Designing an antibody Fv against a Bacteroidales DUF3791 protein

The target is a DUF3791 domain-containing protein from Bacteroidales, possibly just one domain of it. The site is mostly helical, with adjoining loops, and mixes aromatic, aliphatic and acidic side chains. All structures and outcomes here are model predictions, and none comes from an experiment.

Target sequence: MEQVGYNNIHLAIMAIEKGAKMMNVPSKNMYMRLKKQGLIHNFLLPYYEELHTQSSDWVARTTVETLKNWEMAQ

Starting Fv: VH: EVQLVESGPGLVKPSETLSLTCTVSRFSLDNEEWTWIRQPPGKGLEWIGGIRYDRPAIYSSWAKSRVTISVDTSKNQFSLKLSSVTAADTAVYYCARVVDGSGTGGGQFDLWGQGTLVTVSS VL: DIQMTQSPSSLSASVGDRVTITCQSIKSSIIRVSGWYQQKPGKAPKLLIYETSKLSSGVPSRFSGSGSGTDFTLTISSLQPEDFATYYCAGVKFSTRENTFGQGTKVEIK

This is the structural model for those sequences.
């Protein structure tokens, strides 16, 4: 796969792993919840250019906040 | 043709509750997302909140403490209640349909009511 | 709270001019600017552009939208007398699902 696709996936993995740690859940749990909300395909991957300019802590906090808010709207 | 019509009192006293209803014709509230937007005279558009039939409403940060949006499927209506009004709440209130955008949410309102002016005056 | 800034806030132009209105999200928020609206005095807003660049039904082809990230534009390629209106961009903050509008751009025709 191209390096651009690799970098997008790497950022998403970092957001999942750090976000899971912040929520005190397994990374698989975080992944499945984000996937169910469409937040991997419609948020983490397509907004790489905006997200990668932020600190990893900021990206993880924003991912956690986003997941919680999207789950509450369901 | 699908139509949205806002209804409710045009004059509300300060500290009371503003209450509006949006009636949707020729289209079920199911499967769609609905929203309230207001516009103070001479000012810009301000999103209040939205609701999908089977889910809790989502509100703008300023609205969370004062606004309730709800649905009555038997009348094909959704409503807005805004408590503790002040003169700053004077505006034209619109209801609108949210275009279903995959995963991106709102910001795309394709059907609007004509709007109803609500004046908050003592 | 200001989430998006439109530029300019107002303009005057002649019939036939090319008009460009920009919308930029501010602060470190991920906001997808996806819609543009036209509003004439006394009327409800009308959706012109959705999904960043797609024309809404019945909208003349002189209107176009483009952009990505935090910077989005609405272009009117040849301004017509009926284009006198106020234009708003709209978007969604992903983290809160909060919808927001730009402050508007008033277009006056000389």
């Amino acid at each position: 796969m191209e390096q651009v696709g690799y970098n997008n996936i790497h950022l998403a993995i970092m957001a999942i792993e750090k976000g899971a740690k912040m929520m005190n859940v397994p990374s698989k749990n975080m992944y499945m919840r984000l996937k169910k909300q469409g937040l991997i395909h419609n948020f983490l991957l397509p907004y790489y250019e905006e997200l990668h300019t932020q600190s990893s802590d900021w990206v993880a906090r924003t991912t956690v906040e986003t997941l919680k808010n999207w789950e509450m709207a369901q | 043709e699908v139509q949205l019509v806002e209804s409710g009192p045009g004059l509300v006293k300060p500290s009371e509750t503003l209450s509006l209803t949006c009636t949707v014709s020729r289209f079920s509230l199911d499967n769609e997302e609905w929203t309230w937007i207001r516009q103070p005279p001479g000012k810009g558009l301000e999103w209040i909140g939205g609701i999908r039939y089977d889910r809790p409403a989502i509100y703008s940060s300023w609205a969370k403490s004062r606004v309730t949006i709800s649905v009555d499927t038997s009348k094909n209506q959704f409503s807005l209640k805004l408590s503790s009004v002040t003169a700053a709440d004077t505006a034209v209130y619109y209801c609108a349909r949210v275009v279903d955008g995959s995963g991106t949410g709102g910001g795309q309102f394709d059907l609007w009511g004509q709007g109803t002016l609500v004046t908050v005056s003592s | 709270d200001i989430q998006m800034t439109q530029s300019p806030s107002s303009l005057s132009a002649s019939v036939g001019d090319r008009v460009t209105i920009t919308c930029q999200s501010i602060k470190s928020s991920i906001i997808r600017v996806s819609g543009w609206y036209q509003q004439k005095p006394g009327k409800a807003p009308k959706l012109l552009i959705y999904e960043t660049s797609k024309l809404s039904s019945g909208v003349p082809s002189r209107f176009s939208g483009s952009g990505s990230g935090t910077d989005f534009t609405l272009t009117i390629s040849s301004l017509q007398p009926e284009d006198f209106a106020t234009y708003y961009c709209a978007g969604v903050k992903f983290s809160t699902r909060e919808n927001t509008f730009g402050q508007g751009t008033k277009v006056e025709i000389k």

Binder residues are marked HC (heavy chain) or LC (light chain) and numbered sequentially along each chain; unmarked residues are the target's. At the start, LC Ile30 and LC Arg32 in CDR-L1 lie against Tyr47. In CDR-L3, LC Phe94 and LC Ser95 make backbone hydrogen bonds to Trp70 and Asn69. HC Arg55 and HC Ile58 in CDR-H2 meet the target's C-terminal end. Each design is built on the running best, initially this Fv, and compared with it.

HC P56L/LC F94L/LC R97K makes predicted binding much weaker. HC Pro56 in CDR-H2 has no lasting target contact, but LC Phe94 rests on Phe43, Tyr47 and Trp70, and LC Arg97 in CDR-L3 on Trp70 and Ala73. The variant cannot be placed reliably. Both light-chain edits remove flat groups from beside aromatic rings, which may matter, though no edit can be singled out.

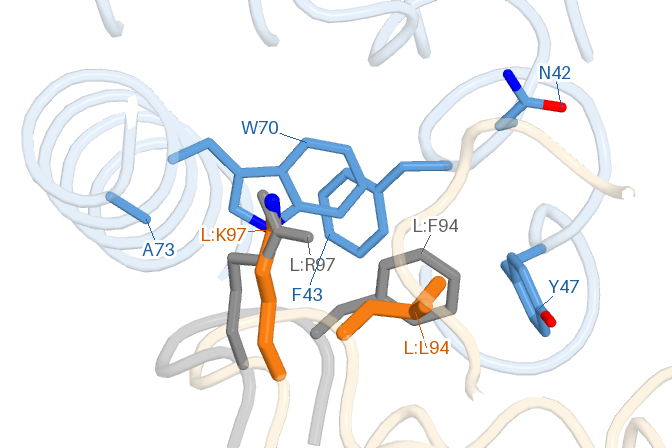
LC F94L/R97K near Phe43, Tyr47, Trp70 and Ala73, with old side chains gray, new ones orange and target residues blue. Here and below, any dashes link polar atoms that lie close in one sampled model; the text goes by what most predictions agree on, which may be fewer bonds.

With LC F94L/R97Y, computed binding goes down sharply. Tyrosine could in principle stack on Trp70 in place of the arginine, but no dependable pose emerges. Both designs so far carry LC Leu94 and lose LC Arg97, so either change could be responsible.

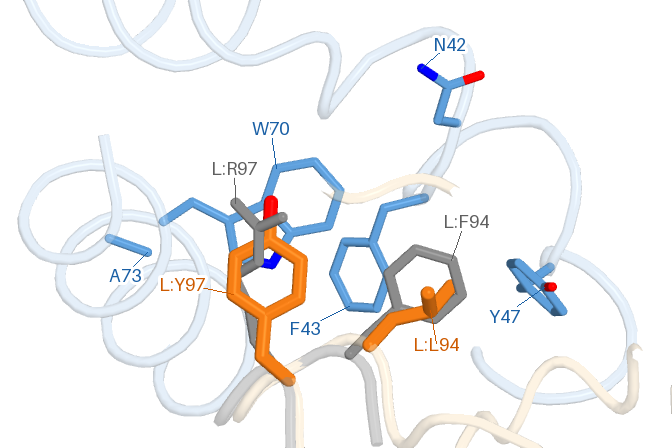
LC F94L/R97Y beside Phe43, Tyr47, Trp70 and Ala73.

The predicted effect of HC P56V/G103S is strongly negative. HC Pro56 makes no regular contact, HC Gly103 in CDR-H3 only grazes Trp70, and the variant's placement is uncertain. Contacts do not explain the loss. Proline and glycine both have unusual backbone preferences, so altered loop shape is one possibility.

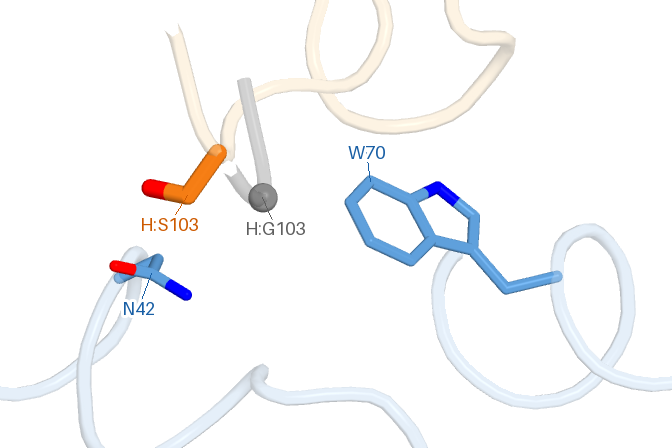
HC G103S with Asn42 and Trp70.

LC I30N, a single edit, leaves predicted binding far weaker. The isoleucine sits among Phe43, Tyr47, Glu50 and Leu51, and with asparagine the model finds no convincing arrangement. The two side chains are similar in size, so the likely problem is a polar amide on a largely hydrophobic patch.

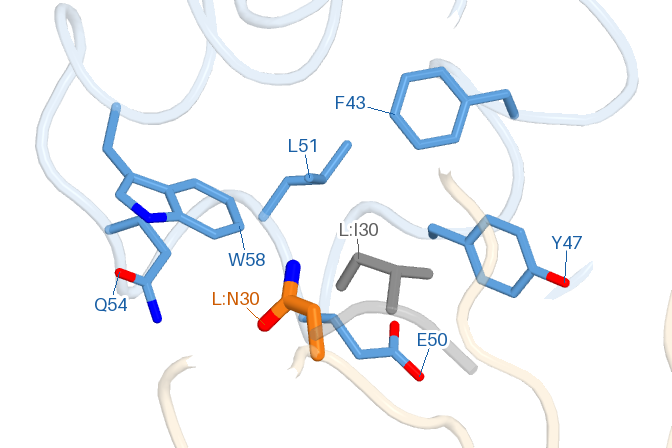
LC I30N among Phe43, Tyr47, Glu50 and Leu51.

Computed binding goes down with HC S102R/LC I30R. HC Ser102 in CDR-H3 has no persistent contact to lose. Arginine at LC 30 might be expected to pair with Glu50, yet the pose is unresolved. This fits a preference for nonpolar residues there, although the heavy-chain edit may contribute.

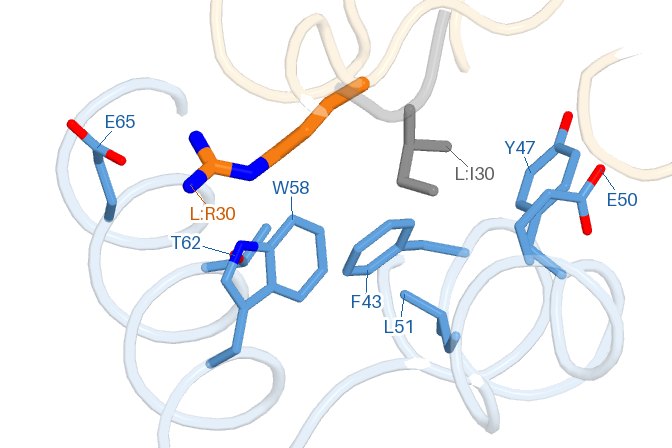
LC I30R with Phe43, Tyr47, Glu50 and Leu51.

For LC S95R, predicted binding is stronger. Serine packs against Thr66, whereas arginine reaches Thr62 and Glu65 and keeps the backbone hydrogen bond to Asn69. Elsewhere, LC Lys27 gains contact with Glu50 and LC Phe94 with Leu39. The longer side chain probably helps by covering more of the helix; no salt bridge to Glu65 is seen. This design becomes the running best.

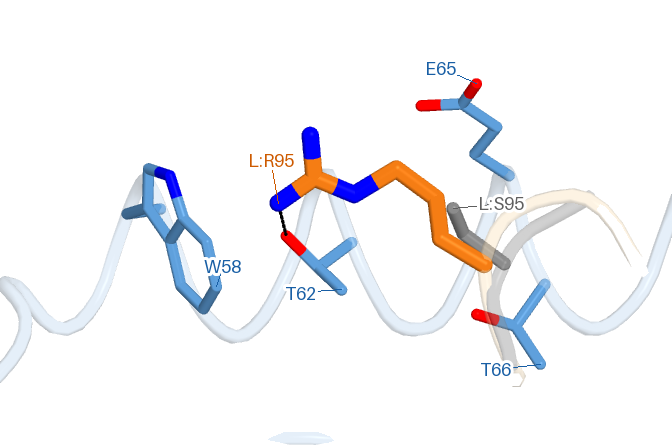
LC S95R next to Thr62, Glu65 and Thr66.

LC I30F/R95I has a negative predicted effect. The phenylalanine keeps all of LC Ile30's partners and adds Trp58. The new isoleucine, like the arginine, touches Thr62 and Glu65 and bonds to Asn69 through its backbone. Both look well accommodated, so the contacts leave the decline unexplained.

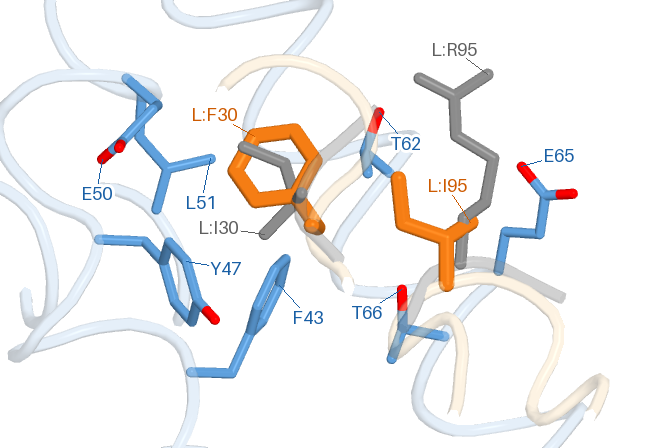
LC I30F/R95I with Phe43, Tyr47, Leu51, Thr62 and Glu65.

Predicted binding is much weaker for HC E33Y/LC R95I. HC Glu33 in CDR-H1 has no stable target contact, LC Arg95 lies on Thr62 and Glu65, and the variant yields no trustworthy pose. Since LC Ile95 docks in the previous design, the bulky tyrosine is a suspect, but it is not tested alone.

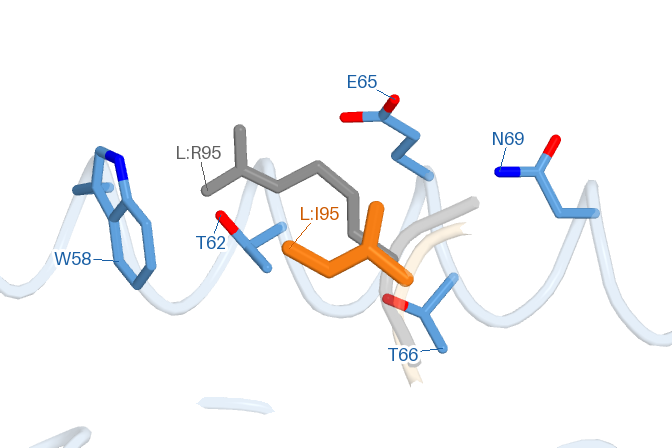
LC R95I near Thr62, Glu65, Thr66 and Asn69.

HC R55M sends computed binding down steeply. In the running best, this arginine lies against Gln74 and hydrogen bonds to its backbone. With methionine, the model cannot settle on a complex. Methionine keeps much of the length but neither the charge nor the hydrogen-bond donors, suggesting that the polar tip matters.

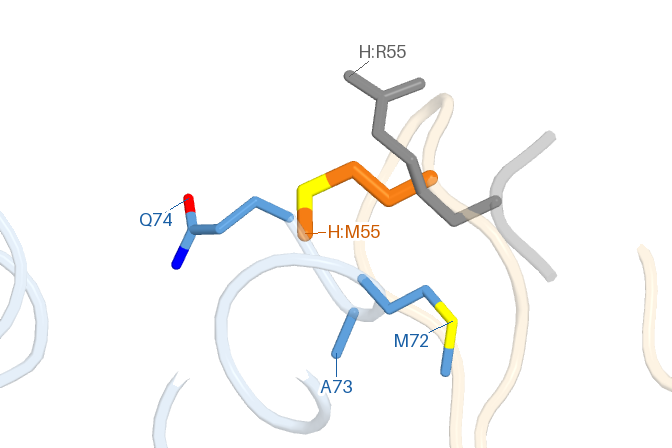
HC R55M beside Met72, Ala73 and Gln74.

The predicted effect is positive for LC F94V/R95I. Valine keeps Phe43, Tyr47 and the backbone bond to Trp70, while giving up the ring's packing on Leu39, Asn42 and Trp70. Isoleucine adds Phe43 and Thr66 to the arginine's contacts, and LC Arg97 loses Ala73. A smaller residue at LC 94 may let its neighbor settle against Phe43, which would explain why R95I fares differently here. Both edits pass into the running best.

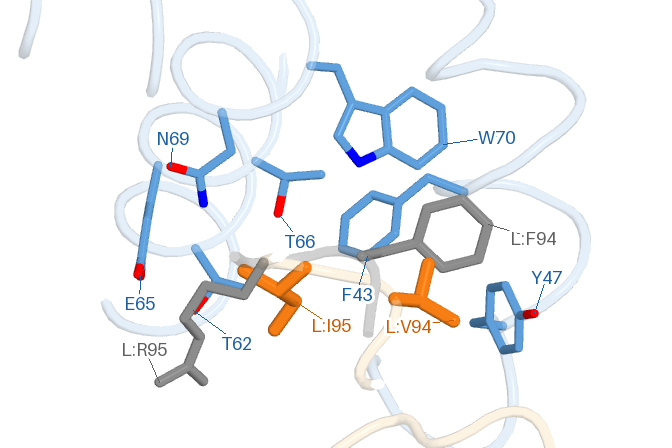
LC F94V/R95I against Phe43, Tyr47, Thr62, Thr66 and Trp70.

With HC R55S/LC S28Y, predicted binding is far weaker. HC Arg55 now only brushes Ala73, and serine makes similarly faint contact with Ala73 and Gln74. In CDR-L1, LC Ser28 skims Gln54 and Trp58, while tyrosine finds no consistent partner. Such small contact changes hardly account for the drop, though this is another design lacking a positive charge at HC 55.

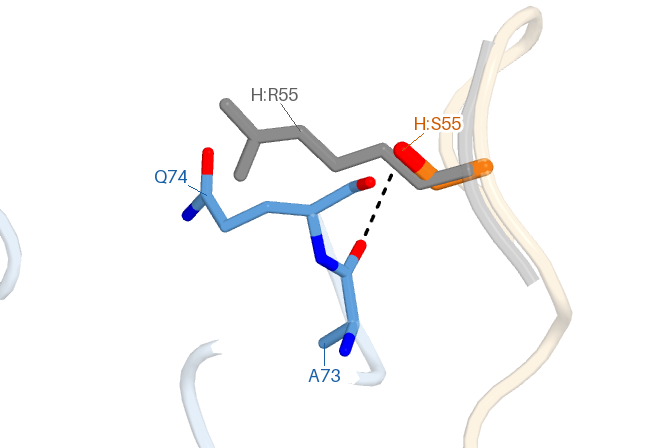
HC R55S near Ala73 and Gln74, with the old binder overlaid on the new pose.

Computed binding goes up with HC R55K/HC D100I/LC I30F. Lysine retains the charge and packs on Gln74, and phenylalanine covers the same patch as LC Ile30. Neither residue at HC 100, in CDR-H3, holds a target contact. The pose shifts: LC Ile31 gains a backbone hydrogen bond to Tyr47, LC Arg32 meets Asn42 and LC Arg97 regains Ala73, while LC Val94 leaves Tyr47 and LC Ile95 leaves Thr66. The new seating may explain the gain, but credit cannot be divided. The running best takes all three edits.

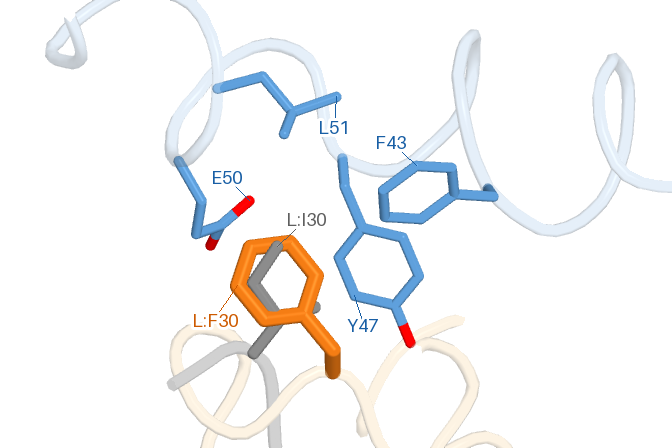
LC I30F on Phe43, Tyr47, Glu50 and Leu51.

LC V94D/T96W has a large negative predicted effect. LC Val94 packs on Phe43 and bonds through its backbone to Trp70, while LC Thr96 just reaches Asn69. No credible pose remains. Burying a carboxylate beside aromatic rings is probably costly, and tryptophan may also crowd CDR-L3.

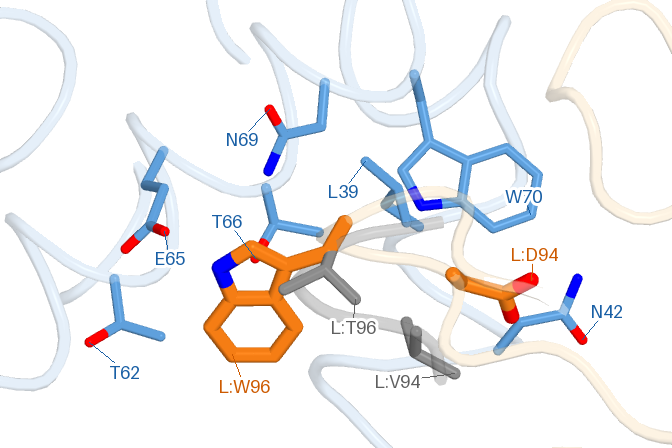
LC V94D/T96W overlaid on the earlier design's pose, near Leu39, Asn42, Asn69 and Trp70.

HC I58L/LC S29K gives stronger predicted binding. Leucine trades the isoleucine's packing on Ala73 for light contact with Asn69 and Met72, and HC Lys55 picks up Met72. LC 29 in CDR-L1 has no sustained contact as serine or lysine. CDR-H2 may sit better around Met72, or the added charge may favor the acidic site from a distance; the pair does not separate these ideas. It is kept as the running best.

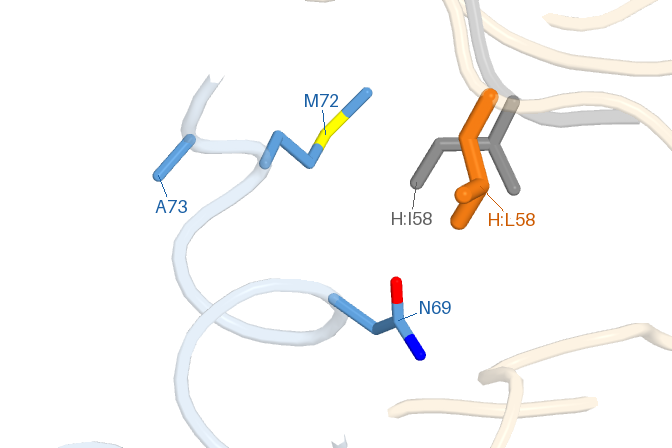
HC I58L with Asn69, Met72 and Ala73.

Predicted binding is weaker with HC G103D. The glycine lightly touches Lys36, Gln37 and Gly38, whereas the aspartate forms a backbone hydrogen bond to Asn42. The new bond does not make up for the change, perhaps because CDR-H3 needs glycine's flexibility, which would also fit the earlier design containing HC G103S.

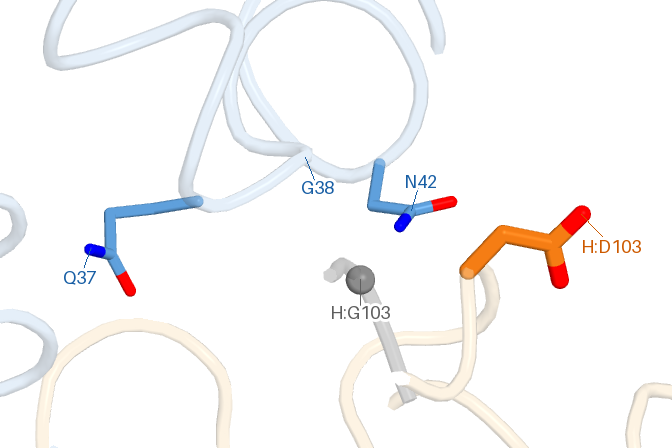
HC G103D near Gln37, Gly38 and Asn42.

The best design overall carries HC R55K/I58L/D100I and LC S29K/I30F/F94V/S95I. Its predicted binding is much stronger than the starting Fv's, and its interface is modelled with confidence.

Final Fv: VH: EVQLVESGPGLVKPSETLSLTCTVSRFSLDNEEWTWIRQPPGKGLEWIGGIRYDKPALYSSWAKSRVTISVDTSKNQFSLKLSSVTAADTAVYYCARVVIGSGTGGGQFDLWGQGTLVTVSS VL: DIQMTQSPSSLSASVGDRVTITCQSIKSKFIRVSGWYQQKPGKAPKLLIYETSKLSSGVPSRFSGSGSGTDFTLTISSLQPEDFATYYCAGVKVITRENTFGQGTKVEIK

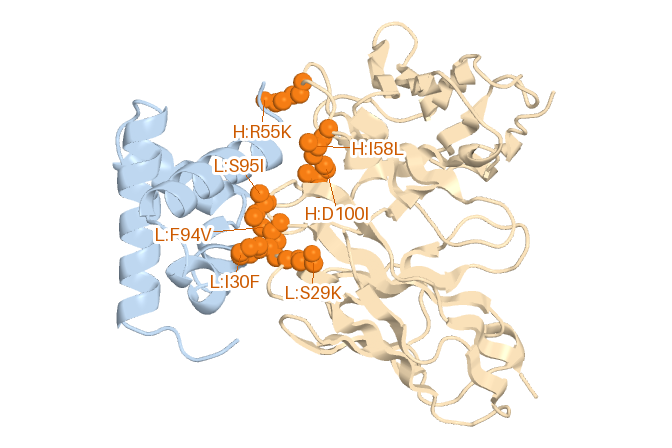
The whole final complex, with the target pale blue, the binder pale orange and side chains that differ from the start as orange spheres.

The predictions favor an interface carried mainly by the light chain. LC 30 wants a hydrophobic side chain, isoleucine or phenylalanine, over Phe43, Tyr47 and Leu51. Around it, LC Lys27, LC Ile31 and LC Arg32 hydrogen bond to Pro46, Tyr47 and Asn42, respectively. In CDR-L3, the favored pairing is valine at LC 94 and isoleucine at LC 95, both against Phe43, with backbone bonds to Trp70 and Asn69 that persist through the accepted edits. LC Val92 and LC Arg97 flank Trp70. On the heavy chain, a long basic residue is favored at HC 55, which joins HC Glu33 and HC Arg52 around Met72.

The predictions argue against polar or charged residues at LC 30, an uncharged residue at HC 55 and replacement of HC Gly103. Leucine or aspartate at LC 94 and changes to HC Pro56 or LC Arg97 also look risky, though they appear only alongside other edits. Extra contacts alone do not ensure stronger computed binding, and edits that lose in one combination can be favored in another.